Designing an antibody against a DUF4377 domain-containing protein

How can an antibody grip a surface where charged and greasy side chains lie close together? This site on a DUF4377 domain-containing protein from Flavobacteriaceae mixes acid-rich loops with basic, aromatic and aliphatic residues. Covering a nonpolar patch pays, but stripping water from a neighboring charge costs energy unless the binder supplies a partner.

Target sequence: MALALIVILTFSNCSGDDSFEFSPDPTCGRNINFIVEVIPEGAGIVNRSEYVNSFGLNGLMPFQVIEYFAIPADGYQFIKWDLAPIADREENPISLIPCDINPVYTTVRIKAIFELREE

Starting antibody Fv: VH: QVHLVQSGSELKKPGASVKVSCKASGYTFKYRSIKWVRQAPGQGLEWMGWISTDSGKLAYAQGFTGRFVFSLDTSVDTAFLEISSLKTEDTGIYYCATDLYSSNPRDPTLYDALAVWGRGTLVTVSS VL: QSVLTQPPSASGTPGQSVNISCSGSSSIIGRRHVYWYQQLPGTAPKLLIYRNNQRPSGVPDRFSGSKSDTSASLAISGLRSEDEADYYCATKDNFLNNWLFGGGTKLTVL

Computed backbone of the complex, before any changes:
């Protein structure tokens, strides 16, 4: 049985770079512009953080995780994430993983939806 | 407290239709989508899909893209599952579910974790 | 057809510990949160563990969860007769917001 070892290699361009480096691409070839909005304006903020997790082959299969955390302004409550093209989310924070996004999409819109708290 | 009340058991013949209801209470209906799960007799849980109670956006899992229809009546905070052209293999318990983790109003953390389930509606399809 | 594989059965004696496994690919388990649901006979499923190892209010701490890149485990210590139930692992995809359930494990307490 032939075992295929997948090694993801990154080559630096010799004209501008000091070295050749082989590393897995934690974005899986995605180049995505994430556009964040707060709805209604002024109802809260969205904190973004990111990190790289890994799996397989002694951690050689990295994947980027982008976390968005919606924080309501005083008097507001968080309702949901209105997302496109991915499905809406109701959890908070949300984790987005570029490797899981269909590569045809280059823009992801993220709307944090807030409403005034009743009473 | 969040509560999902499902309609009672149904006994149907092949070729008929059935409409299962799922009435929500204890929260603002448009804030949580309704998820549907099937369990055939003696079998495991099978994901059917979801419907947004705010926008009506929906998705059906593979295998449920034909005879199965999710719908809403937001005037009475109720979701529906309709199954047309019933087959004997449609026999099972149909659950609705949603996320009920209401944090303290000042803690915006919410967990998407099918935390609230209806008791299920048994649909029996037999000749 | 399920990409989450569980043993069809498990057993233990009162007072002892049992682990229920859940296996899948690194992209399904390693990238995603794992959830566990308990289904007592004749009842709806109940959330037991969320986000790999967190317990909802009301779930005793003798239930615990863990995961690695390709597997997750539900541990039940101090086994009791009322723990006899079906246990399902689950993950949710991050693009389509669809849940995926394991096939379930029937736990018998002898």

Every structure and every shift in binding described here comes from prediction, not measurement. H: and L: mark the antibody's heavy and light chains, and unprefixed residues belong to the target. Numbering is sequential along each chain. Each variant is made from and compared with the working design, initially the starting antibody.

1. Is L:S26V/L:R31M/L:N97R expected to keep, gain or lose binding? It is likely to lose a great deal. In the working design, L:Ser26 rests on Phe55, L:Arg31 lies across Phe55, Phe63 and Ile97 while pairing with Asp100, and L:Asn97 hydrogen-bonds to the Asp88 backbone. The variant cannot be placed reliably on the target, so its contacts are unknown and no single change can be blamed.

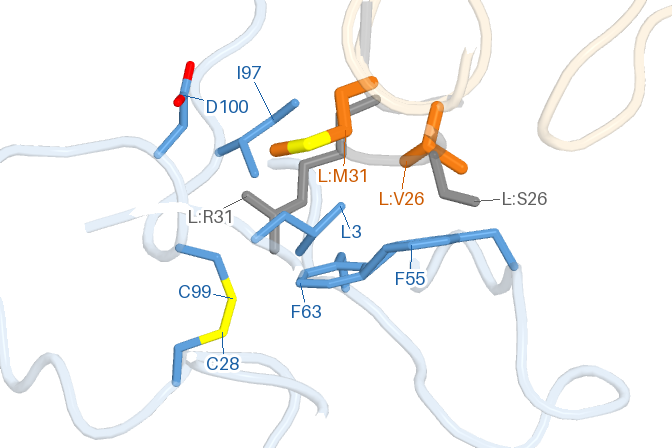
L:R31M and L:S26V near target Phe55, Phe63, Ile97 and Asp100, with old side chains gray, new ones orange and target residues blue. Here and below, any dashes link polar atoms that lie close in one sampled model; the text goes by what most predictions agree on, which may be fewer bonds.

2. What does H:S33L/H:Y111F/H:D112L do to affinity? It sharply lowers predicted affinity. H:Ser33 originally hydrogen-bonds to Glu90, H:Tyr111 grazes Glu91, and H:Asp112 sits against Glu91 despite their like charges. No trustworthy complex emerges afterward. Crowding these acids with leucines may cost more than relieving the repulsion saves.

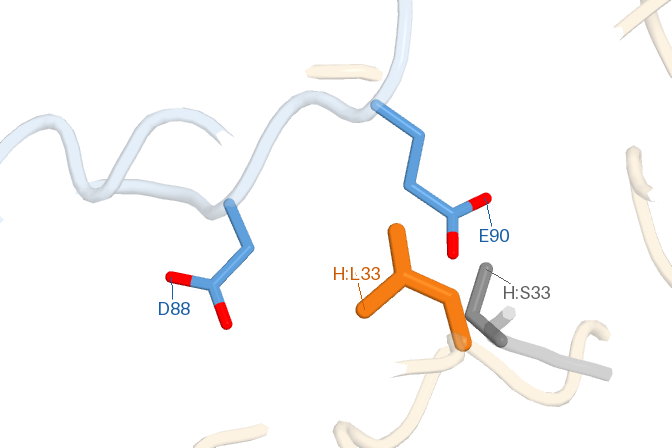
H:S33L beside target Asp88 and Glu90.

3. Would L:G30E/L:N94H/L:L96I count as affinity-maturing? No, it is predicted to erode affinity severely. L:Asn94 starts with hydrogen bonds to Arg89 and Asp100, while L:Gly30 and L:Leu96 only brush Phe63 and Ala87, respectively. The new binding geometry is too uncertain to reveal the cause.

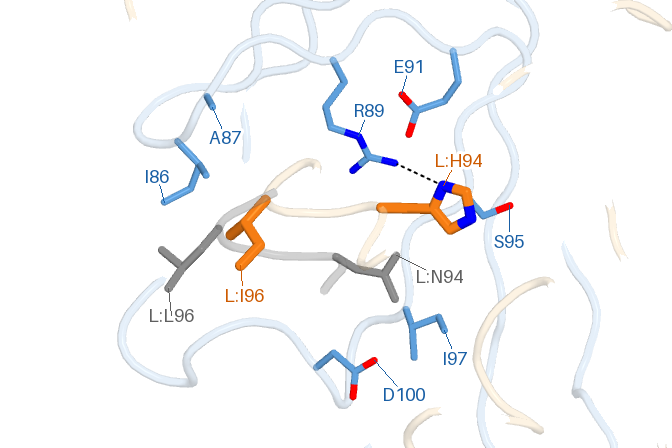
L:N94H and L:L96I near target Ala87, Arg89 and Asp100.

4. If the budget covers only improved binders, does H:T28H/H:P108N/L:F95I qualify? It doesn't; predicted binding is about flat. H:His28 hydrogen-bonds to Glu118, which threonine hardly reaches. H:Asn108 keeps Pro72 and Asn92 but loses Phe69, and L:Ile95 keeps Ile86 while exchanging Ile101 and Tyr105 for Asp100. Gains and losses may cancel, and the changes are not kept.

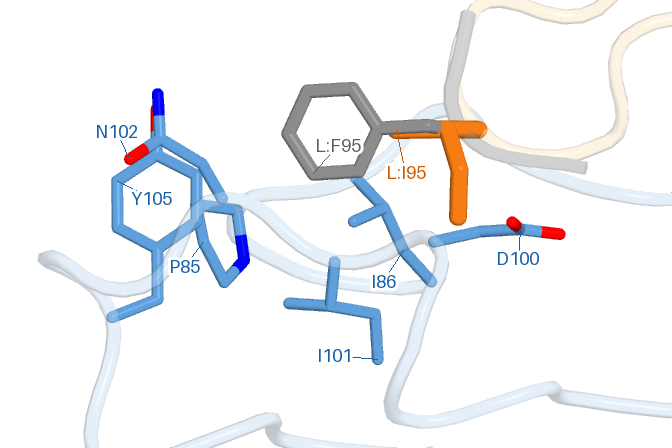
L:F95I among target Ile86, Asp100, Ile101 and Tyr105.

5. Should H:K35Q/H:S52K/L:G30P keep, gain or lose binding? It is predicted to keep about the same binding. Glu90 loses its salt bridge with H:Lys35 but finds another with H:Lys52, suggesting that either position can supply the charge. L:Pro30 settles against Phe55 as L:Arg31 leaves that ring. The starting antibody remains the working design.

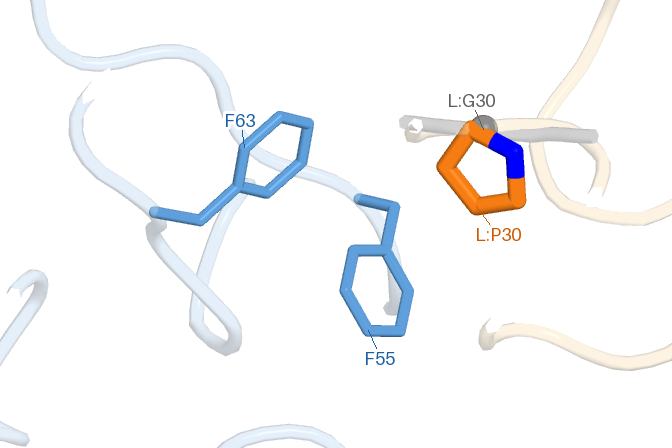
L:G30P beside target Phe55 and Phe63.

6. What does H:D99N/H:Y101K/L:N97G do to affinity? It raises predicted affinity and becomes the working design. H:Lys101 hydrogen-bonds to Gln77, whereas the tyrosine has no steady partner, and H:Asn99 removes a negative charge near Glu90. L:Gly97 gives up the bond to the Asp88 backbone, but H:Ser52 now bonds to Asp88. A more positive binder plausibly suits this acidic surface, though the individual contributions cannot be separated.

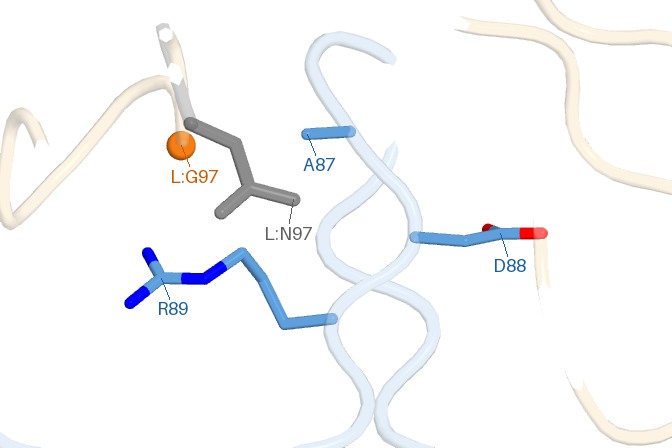
L:N97G beside target Ala87, Asp88 and Arg89.

7. Would H:K30Q/L:D93Y/L:F95I mature affinity? No, computed affinity erodes. H:Gln30 forfeits the salt bridge to Glu115, and L:Tyr93 finds no lasting partner. L:Ile95 retains Ile86 and Ile101 but loses Leu83, Tyr105 and Val108. Since L:F95I also appears in the neutral variant 4, the lost bridge may matter here, or the reduced packing may go uncompensated.

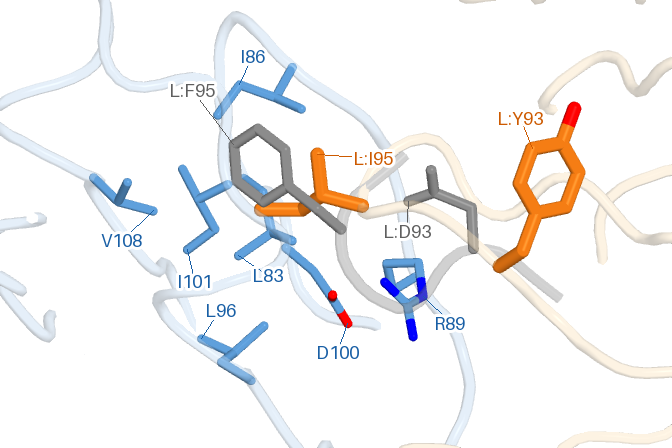
L:F95I and L:D93Y near target Leu83, Ile86, Arg89, Ile101 and Val108.

8. With funds only for tighter binders, does H:Y31K/H:S52W/L:G97E qualify? It doesn't; predicted binding falls steeply. H:Lys31 still touches Ile79 and turns the tyrosine's hydrogen bond with Glu115 into a salt bridge, but H:Lys30 loses its own. H:Trp52 replaces a hydrogen bond to Asp88 with bulk against Lys80, Asp88, Arg89 and Glu90, while L:Glu97 brings an acid near Asp88. Covered charges and repulsion are plausible costs.

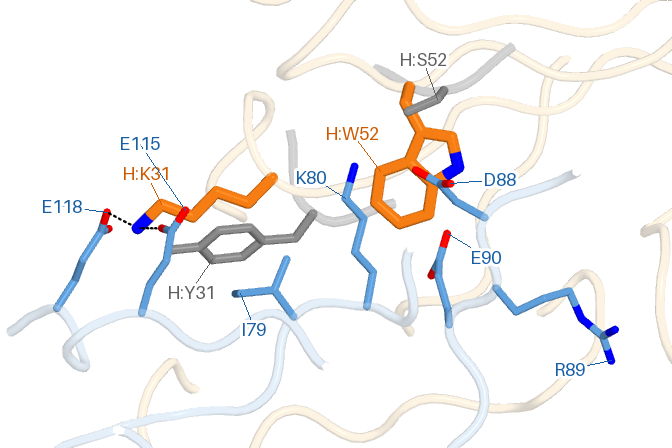
H:Y31K and H:S52W near target Ile79, Lys80, Asp88, Glu90 and Glu115.

9. Is H:Y111S/L:D93Q/L:F95A expected to keep, gain or lose binding? A large loss is expected. Of the hydrophobic cluster around L:Phe95, alanine reaches only Ile101, and the backbone hydrogen bond to Arg89 disappears. Elsewhere, H:Ser52 releases Asp88 and H:Lys57 releases Asp82. The other changed positions scarcely meet the target before or after, making the missing ring the leading suspect.

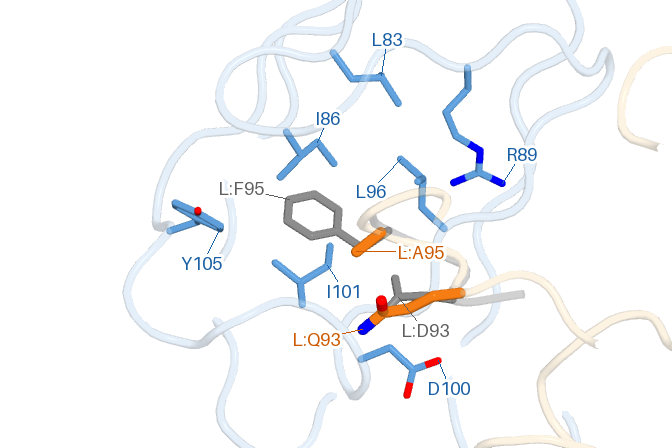
L:F95A and L:D93Q near target Leu83, Ile86, Arg89, Ile101 and Tyr105.

10. What does H:L110Y do to affinity? It lowers modelled affinity. H:Leu110 nestles against Glu90 and bonds backbone to backbone with Asn92, whereas tyrosine merely skims Glu91. Nearby H:Pro108 also loses Pro72 and Asn92. The larger side chain apparently unseats this stretch of loop, breaking even its backbone bonds.

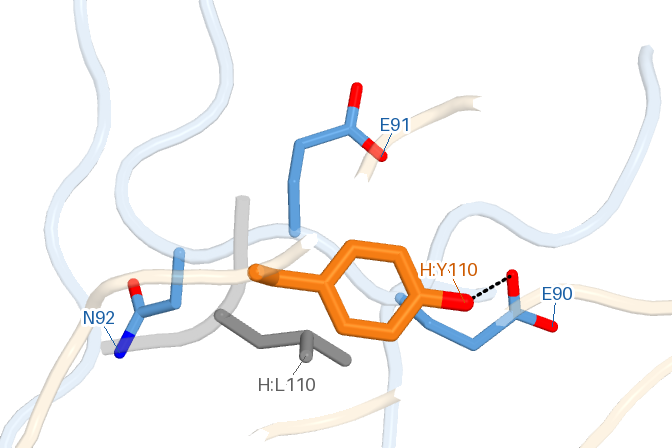
H:L110Y beside target Glu90, Glu91 and Asn92.

11. Is L:N94S an affinity-maturing change? No, predicted affinity stays roughly flat. Serine preserves both the backbone hydrogen bond to Arg89 and the contact with Ile97, so the side-chain amide seems dispensable. The working design retains L:Asn94.

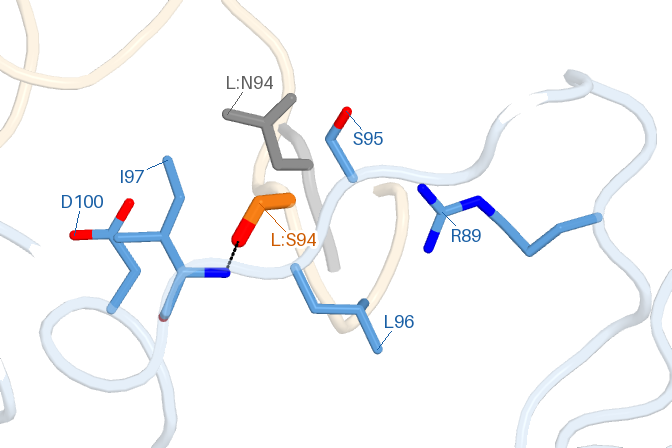
L:N94S near target Arg89, Ile97 and Asp100.

12. If only gains justify the expense, does L:R31Y qualify? It does; predicted binding goes up, and the change joins the working design. Tyrosine keeps arginine's contacts with Phe55, Phe63, Ile97 and Cys99 and leans on Asp100, whose salt bridge passes to L:Arg32. An aromatic ring probably suits this largely nonpolar patch better, particularly with a neighbor available to pair with the acid.

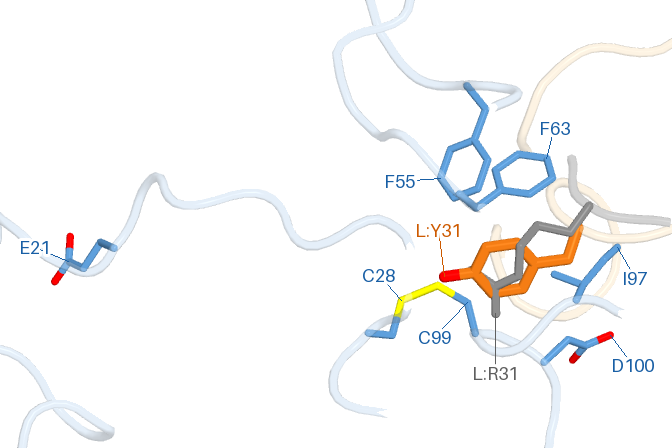
L:R31Y among target Phe55, Phe63, Ile97, Cys99 and Asp100.

13. Should H:R32W/H:K57W/L:G30Y keep, gain or lose binding? It is predicted to lose heavily. H:Trp32 stays against Glu90 and L:Tyr30 gains contact with Leu60, Met61 and Phe63. However, H:Trp57 trades salt bridges with Asp82 and Asp88 for packing along Pro85, Ile86 and Ala87, and H:Pro108 leaves Phe69 and Pro72. The added aromatic surface seemingly cannot repay those losses.

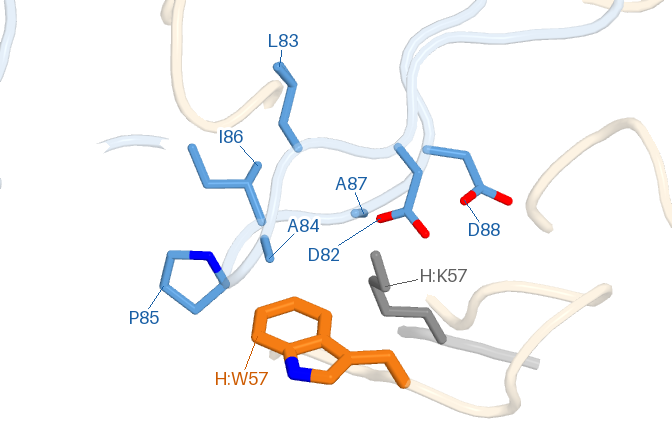
H:K57W near target Asp82, Pro85, Ile86, Ala87 and Asp88.

14. Would H:Y31F/H:W50M/H:S103T be considered affinity-maturing? Yes, it is predicted to mature affinity, and all three changes are kept. H:Phe31 gives up the tyrosine's hydrogen bond to Gln77, stays on Ile79 and adds packing against Glu115 and Glu118. H:Met50 covers Ala87 as tryptophan does, and H:Thr103, like serine, has no stable contact. Elsewhere, H:Arg32 gains a bond to the Ile79 backbone, while H:Ser55 loses one to Asp88. A closer fit around Ile79 may help, but these mixed shifts do not clearly explain the gain.

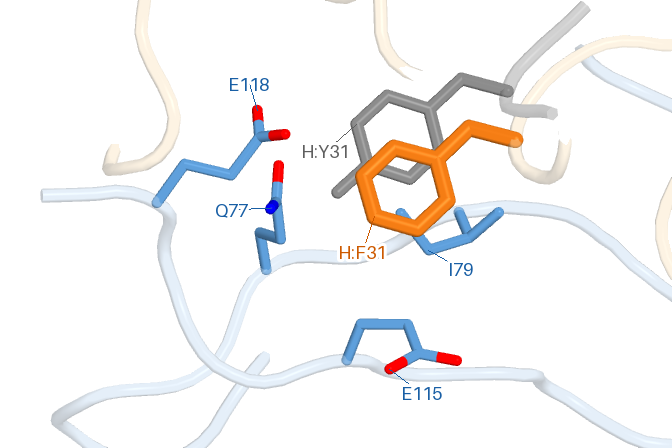
H:Y31F among target Gln77, Ile79, Glu115 and Glu118.

Variant 14 is the best design overall and is predicted to bind far better than the starting antibody. It carries H:Y31F/H:W50M/H:D99N/H:Y101K/H:S103T/L:R31Y/L:N97G.

Final sequence: VH: QVHLVQSGSELKKPGASVKVSCKASGYTFKFRSIKWVRQAPGQGLEWMGMISTDSGKLAYAQGFTGRFVFSLDTSVDTAFLEISSLKTEDTGIYYCATNLKSTNPRDPTLYDALAVWGRGTLVTVSS VL: QSVLTQPPSASGTPGQSVNISCSGSSSIIGYRHVYWYQQLPGTAPKLLIYRNNQRPSGVPDRFSGSKSDTSASLAISGLRSEDEADYYCATKDNFLGNWLFGGGTKLTVL

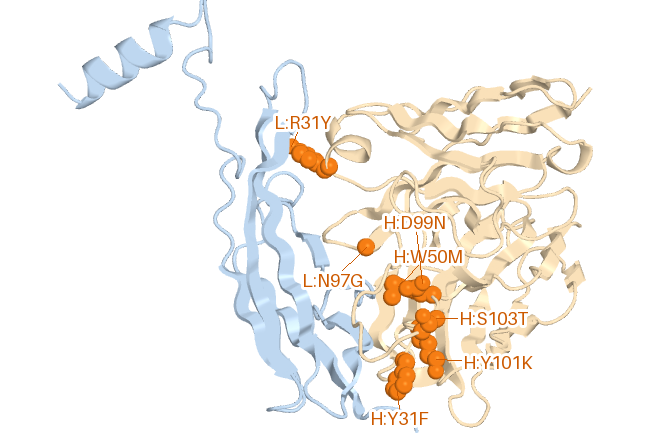
The whole final complex, with the target pale blue, the binder pale orange and side chains that differ from the start as orange spheres.

The predictions favor aromatic rings where the target offers nonpolar surface: L:Tyr31 on Phe55, Phe63 and Ile97, L:Phe95 among Ile86, Ile101, Tyr105 and Val108, and H:Phe31 on Ile79. Only the first is supported by an isolated change. For the acids, they favor positive or hydrogen-bonding partners: H:Lys30 for Glu115, H:Lys57 for Asp82 and Asp88, H:Lys101 for Glu118, L:Arg32 for Asp100, and H:Ser33 with a nearby lysine for Glu90. They also favor keeping H:Leu110, which holds Asn92 through the backbone alongside H:Pro108, while L:Asn94 can give way to serine.

The clearest thing to avoid is tyrosine in place of H:Leu110. More tentatively, because the changes come in groups, the predictions disfavor shrinking L:Phe95 to alanine, replacing L:Gly97 with a long charged residue, and putting leucine or tryptophan where polar side chains meet the acidic loop from Asp88 to Glu91.